# Shaping a nanobody against Immunity protein 53

A tryptophan on one helix is the most distinctive residue of this site on Immunity protein 53, from an unclassified Pelosinus. The site also takes in a neighbouring strand and both ends of the target chain. Every structure and binding outcome here is a computed prediction, with no experimental affinity measurement behind it.

Target sequence: MNVIKLLEEWYISNCEGDWEHDWNVKIQSVDMLGWLISINLVDTRVDGKEFPVYKVERSVDDWVHCKVENSIFNGSGGAGNLEEILIVFITWLVKVDKNFRKKK

Starting nanobody: DVQLVESGGGLVQPGGSLRLSCAYSGSLSRASIMDWYRQAPGKERELVAGIFMFIDRNADSTNYADSVKGRFTISRDSAKNTVYLQMNSLKPEDTAVYYCNAFQVTSKSSYDYWGQGTQVTVSS

Computed backbone of the complex, before any changes:
Amino acid sequence: MNVIKLLEEWYISNCEGDWEHDWNVKIQSVDMLGWLISINLVDTRVDGKEFPVYKVERSVDDWVHCKVENSIFNGSGGAGNLEEILIVFITWLVKVDKNFRKKK
Amino acid sequence: DVQLVESGGGLVQPGGSLRLSCAYSGSLSRASIMDWYRQAPGKERELVAGIFMFIDRNADSTNYADSVKGRFTISRDSAKNTVYLQMNSLKPEDTAVYYCNAFQVTSKSSYDYWGQGTQVTVSS
């Protein structure tokens, strides 16, 4: 299952539980900044789990910044970095949400 | 492709220590999971310790099975492409084959990579 399918599966698993908010996942393109991703973690199994801040700058156009603050995952990056932001988030989910990856 | 090679297993007396190594080759994703599992005869494979790591940073998140907390420590040396399991205060119950696992997520798929395992035997 690729990164997009894993995000869909995680979203579905939360929508069938207690995860009902005004918004859950936002992916926005922004002029001159690239991408902003916000994911509401309130009432998920990963709320309160430690996320190590990920901040890299490879060039003015190639950068990623991911953090969790106030139970919100906030990812941003350059125009070519959407996939990297999602891979960082999904890899962390697989690590900390035991019920999400129960495949043997 | 990612290849994993475990080493450092052996025979040790109760209360002793061993350090397992998992050397990885190939390209890891920028965010990676590497885990140690173990399997005793007649038992299911169980997670022992895991590390969530960024390849180009020194920020890691670790977790442990309750049965090994305070005795085992997972760590890494990115310059050597190696993850370690330091095992202290070993007990006969720790006897098992220990496996290294790497988990990768990409735009195409997700992949689990496994080493061949290394035997740890704790006996007088």

Numbering is sequential along each chain rather than following an antibody scheme. Mutations are always in the binder, and each candidate is compared with the parent, the best design so far.

## The helical face and neighbouring strand

Problem: Is F52N, in CDR2, likely to hurt the interaction with the target?

Solution: Yes, it is predicted to hurt badly, and the parent stays. Binder F52 rests against target P52, T91, W92 and K95, whereas the asparagine variant cannot be placed reliably. A small polar amide is probably a poor substitute for a ring among these largely nonpolar surfaces.

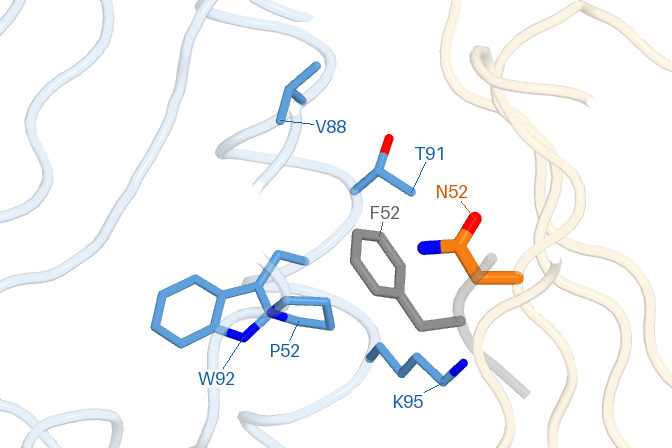
F52N beside target P52, V88, T91, W92 and K95, with the old side chain gray, the new one orange and target residues blue. Each close-up shows one of several predicted models, with close polar atoms joined by dashes; the text counts only contacts that most of the models share.

Problem: Is the CDR1 variant S32A worse at binding than the parent?

Solution: No, it is predicted to be better, and it becomes the parent. Serine and alanine both merely graze target T91, while binder F103 and D112 lose their contacts with target R101. These changes do not explain the gain.

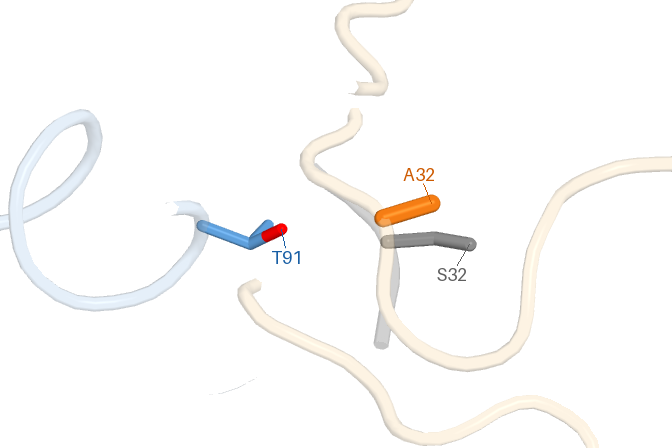
S32A beside target T91.

Problem: Does R57M, in CDR2, affect binding?

Solution: It seems to: predicted binding improves greatly, and the mutation is kept. Arginine lies against target Y54 and V56 and hydrogen-bonds to the K55 backbone. Methionine gives up that bond and packs against Y54 and K55. Removing a positive charge near target K55 and R58 may be what helps, even though binder D56 now approaches the similarly charged target E84.

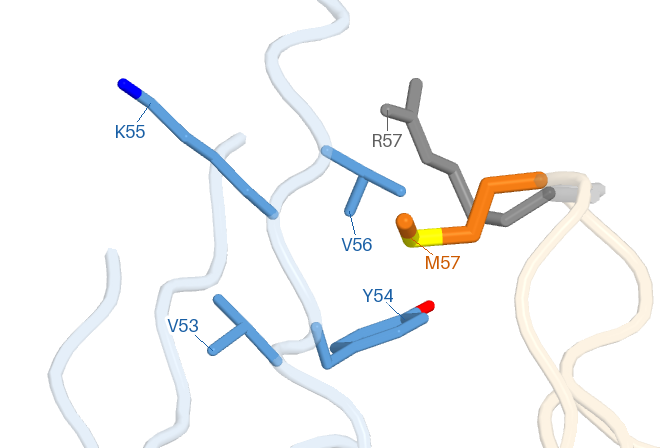
R57M beside target V53, Y54, K55 and V56.

## CDR3 and the charged edges

Problem: Is the CDR3 variant S107T a stronger binder than the parent?

Solution: No, it is predicted to be equivalent, so serine stays. Threonine keeps the backbone hydrogen bond to target N2 and the packing against E83, but loses a hydrogen bond to E83. That bond appears dispensable.

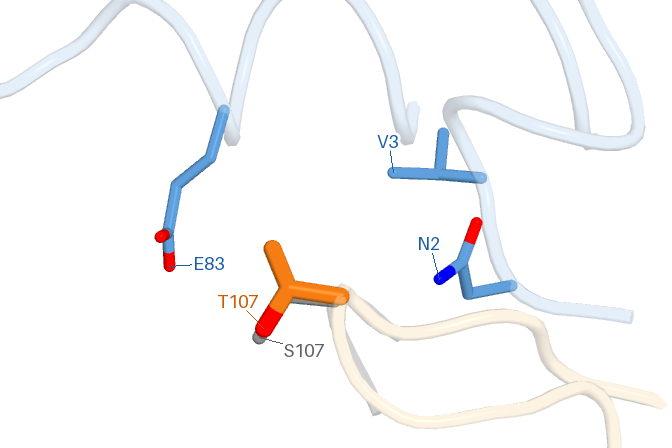
S107T beside target N2, V3 and E83.

Problem: Would N101Y, in CDR3, hurt the interaction?

Solution: No, it should actually help, according to the prediction, and it is carried forward. Both side chains only brush target K103, but binder A31 gains packing against target V88. The benefit may be indirect, perhaps through a small shift in the loops.

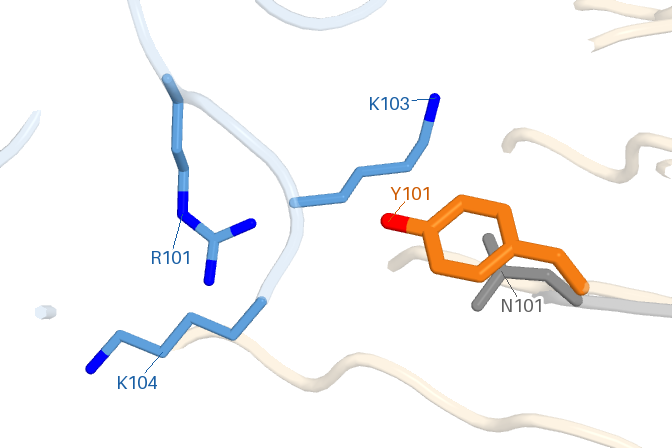
N101Y beside target R101, K103 and K104.

Problem: Does the CDR2 variant D56E bind worse than the parent?

Solution: No, predicted binding is about the same, and aspartate stays. Either acid forms a salt bridge with target R58 while sitting near the negative E84. The longer glutamate also reaches target V56, and binder S107 regains its bond to target E83, with no evident benefit.

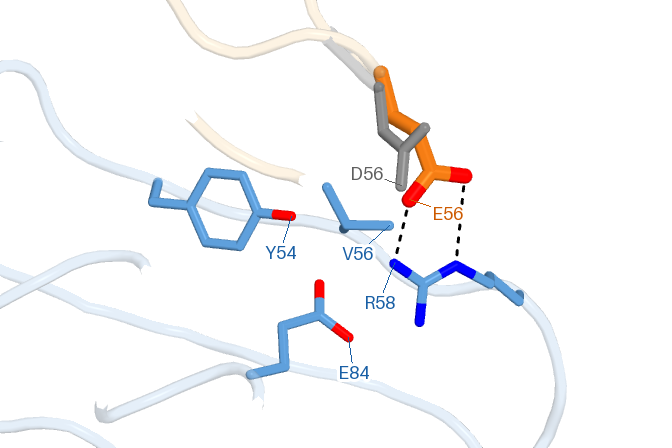
D56E beside target Y54, V56, R58 and E84.

Problem: Do D35H in CDR1, F54V in CDR2 and F103W in CDR3 together affect binding?

Solution: They seem to: predicted binding weakens sharply, and none is kept. In the parent, D35 pairs with target K95, F54 packs against target P52, Y54 and V88, and F103 against target V94 and R101. The candidate has no dependable modelled position. Losing a charge, shrinking one ring or enlarging another could each contribute.

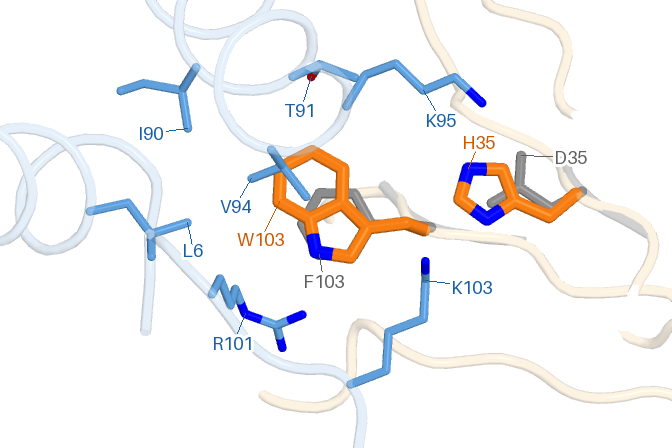
F103W and D35H laid onto the parent's pose, beside target L6, I90, T91, V94, K95, R101 and K103.

Problem: Does K108R, in CDR3, make a stronger binder?

Solution: No, the prediction is equivalent, and lysine stays. Both residues are positive and hardly meet target N2, so the swap changes little.

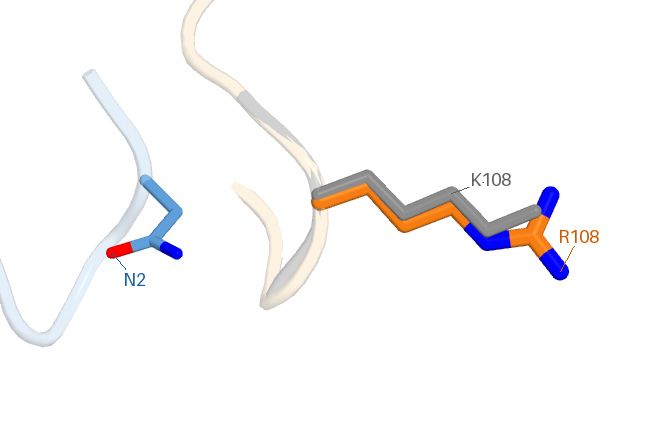
K108R beside target N2.

## Around the central helix

Problem: Is F52N likely to hurt now that the parent carries A32, M57 and Y101?

Solution: Yes, the predicted loss is again large, and phenylalanine stays. Its packing against target P52, T91, W92 and K95 once more gives way to an uncertain binding arrangement. The intervening gains apparently cannot replace this ring.

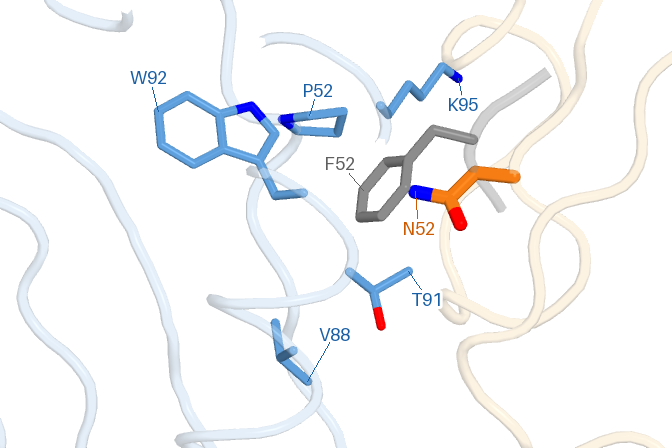
F52N beside target P52, V88, T91, W92 and K95.

Problem: Is the CDR1 variant I33M a worse binder than the parent?

Solution: Yes, it is predicted to be far worse and is dropped. Isoleucine sits against target T91, V94 and K95. Methionine leaves T91 and extends to R101, while binder D35 loses its salt bridge with target K95. Both side chains are hydrophobic, so the compact, branched shape probably matters.

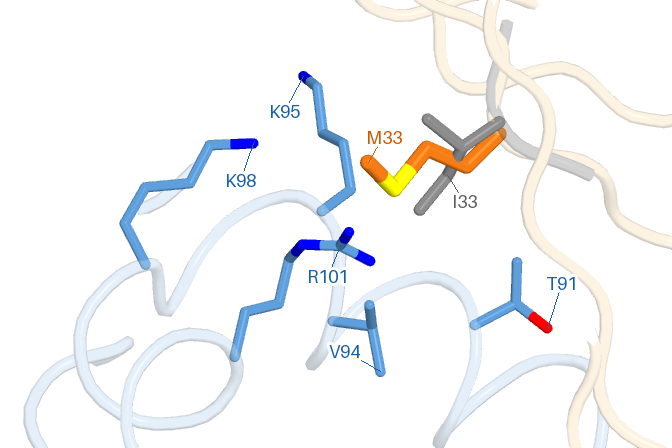
I33M beside target T91, V94, K95, K98 and R101.

Problem: Do S29A in CDR1, with S110P and D112F in CDR3, affect binding?

Solution: They seem to: predicted binding falls steeply, and the parent stays. Binder S29 only skims target I87, but S110 hydrogen-bonds to the target's M1 backbone and R101, and D112 forms a salt bridge with R101. No convincing complex emerges for the candidate. Proline lacks a backbone hydrogen to donate and phenylalanine has no charge, though neither can be singled out.

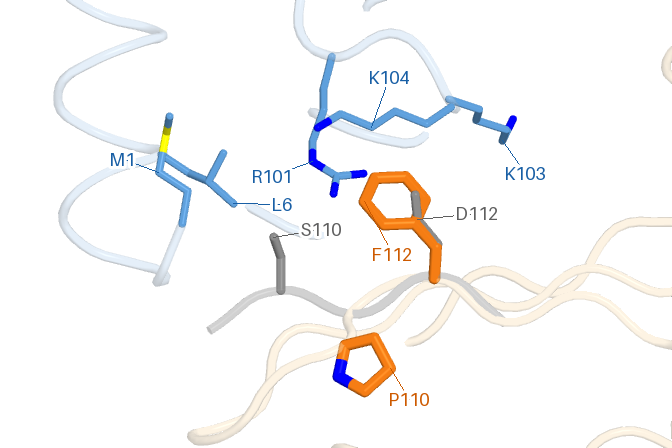
S110P and D112F laid onto the parent's pose, beside target M1, L6, R101, K103 and K104.

## The target's N-terminus and the flanking contacts

Problem: Is the CDR3 variant S107N a stronger binder?

Solution: No, it is predicted to bind about equally and is not kept. Asparagine preserves the backbone bond to target N2 and the packing against E83, and adds a hydrogen bond to E83. As with threonine, that bond seems to count for little.

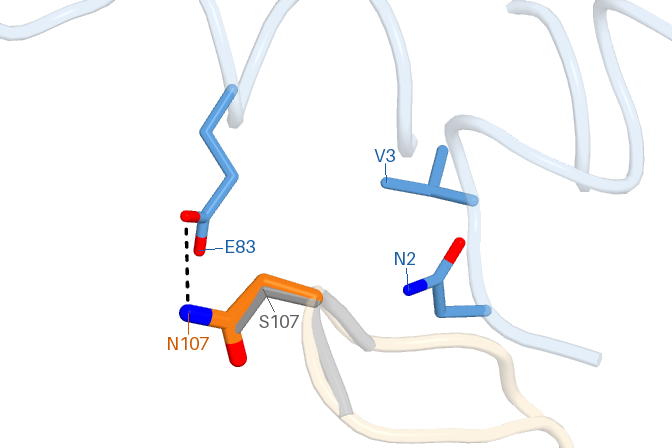
S107N beside target N2, V3 and E83.

Problem: Is T106V, in CDR3, likely to hurt the interaction?

Solution: Yes, it is predicted to hurt greatly, so threonine stays. Its backbone hydrogen-bonds to that of target V3, whereas valine loses this bond and just grazes target I87. Binder V105 shifts from target N2 and I90 to I87, and binder S107 loses its backbone bond to N2. Valine is similar in shape, which suggests that a polar side chain helps hold the loop in place.

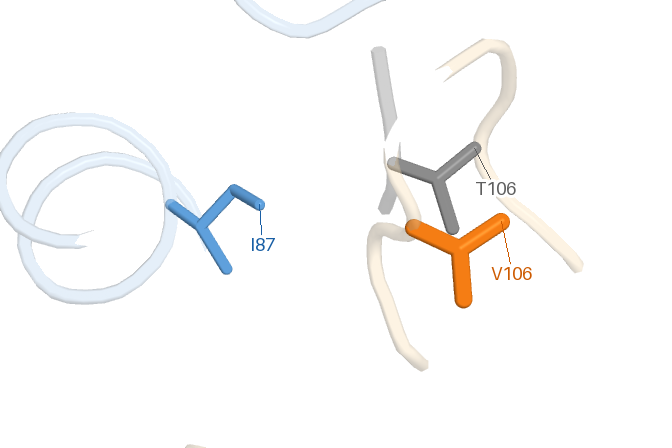
T106V beside target I87.

Problem: Is the CDR3 variant S110R worse at binding than the parent?

Solution: Yes, far worse in the prediction, and it is discarded. Arginine keeps the backbone pairing with target M1 and packs against K103, but loses serine's other hydrogen bonds to M1 and R101. Binder D35 and S61 also lose their links to target K95 and E50, respectively. A long, positive side chain probably suits this basic patch poorly.

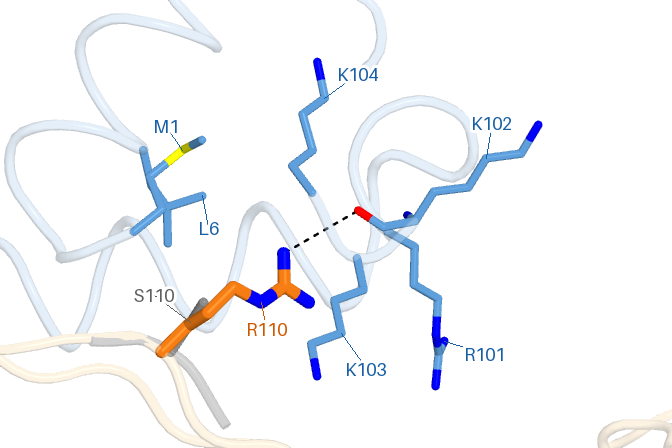
S110R beside target M1, L6, R101, K102, K103 and K104.

Problem: Does F54W, in CDR2, affect binding?

Solution: It seems to: predicted binding weakens greatly, and phenylalanine stays. Tryptophan retains contact with target P52, Y54 and V88, reaches F51 and hydrogen-bonds to the P52 backbone. However, binder A31 leaves target V88, and framework residue S61 leaves target E50 and P52. The larger ring may push its neighbours away.

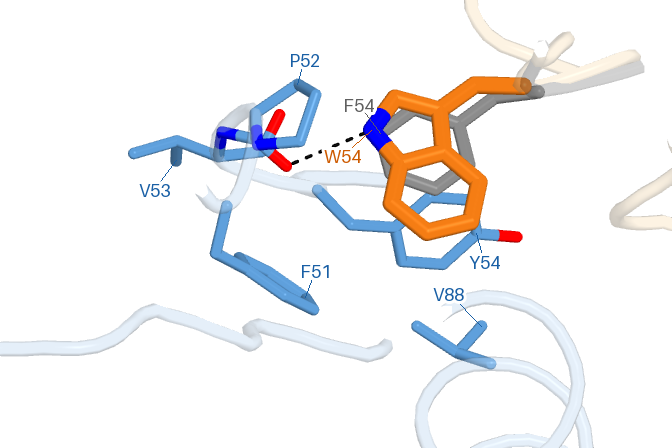
F54W beside target F51, P52, V53, Y54 and V88.

Problem: Do S29Y in CDR1, M57T in CDR2 and T106N in CDR3 together make a stronger binder?

Solution: Yes, predicted binding is stronger, and all three are kept. Tyrosine packs against target I87, which serine only skims. Threonine keeps methionine's contact with target Y54 but not with K55 or V56, and asparagine preserves the backbone bond to target V3. Binder F54 also reaches target F51, and binder S107 gains hydrogen bonds to target E83. The gain cannot be assigned to any one mutation.

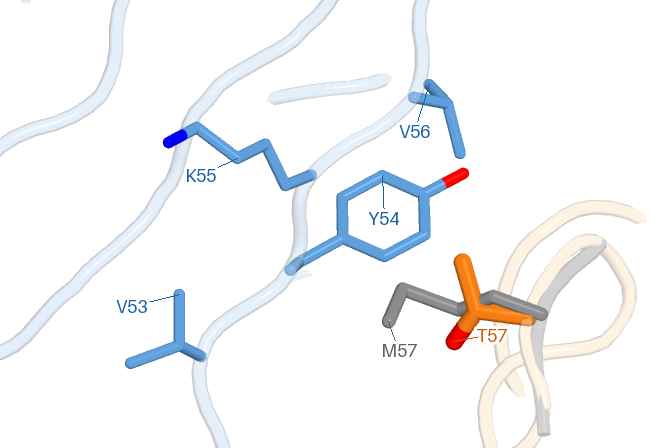
M57T beside target V53, Y54, K55 and V56.

## The whole interface

This last candidate is the best overall, carrying S29Y, S32A, R57T, N101Y and T106N. It is predicted to bind far better than the starting nanobody, with a confidently modelled interface.

Final nanobody: DVQLVESGGGLVQPGGSLRLSCAYSGSLYRAAIMDWYRQAPGKERELVAGIFMFIDTNADSTNYADSVKGRFTISRDSAKNTVYLQMNSLKPEDTAVYYCYAFQVNSKSSYDYWGQGTQVTVSS

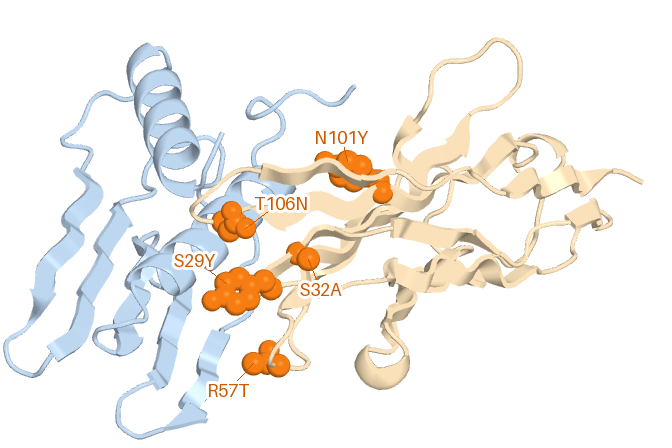
The final complex, with the target pale blue, the binder pale orange and side chains that differ from the start as orange spheres.

The predictions favor a closely fitted hydrophobic centre: binder F52 against target W92, F54 between target P52, Y54 and V88, and branched I33 on the helix. Binder F103 and V105 extend this packing toward target V94 and L6.

Around that centre, they favor a neutral residue at binder position 57, a polar one at 106 with its backbone paired to target V3, and small, polar serine at 110. The best design also retains acids at binder positions 35, 56 and 112, facing target K95, R58 and R101. A32 and Y101 help for less clear reasons, while positions 107 and 108 tolerate conservative swaps.

The predictions argue against asparagine at binder position 52, longer or bulkier replacements at 33 and 54, valine at 106 and arginine at 110. On this target, a new local contact appears to be worth little if it unsettles the neighbouring ones.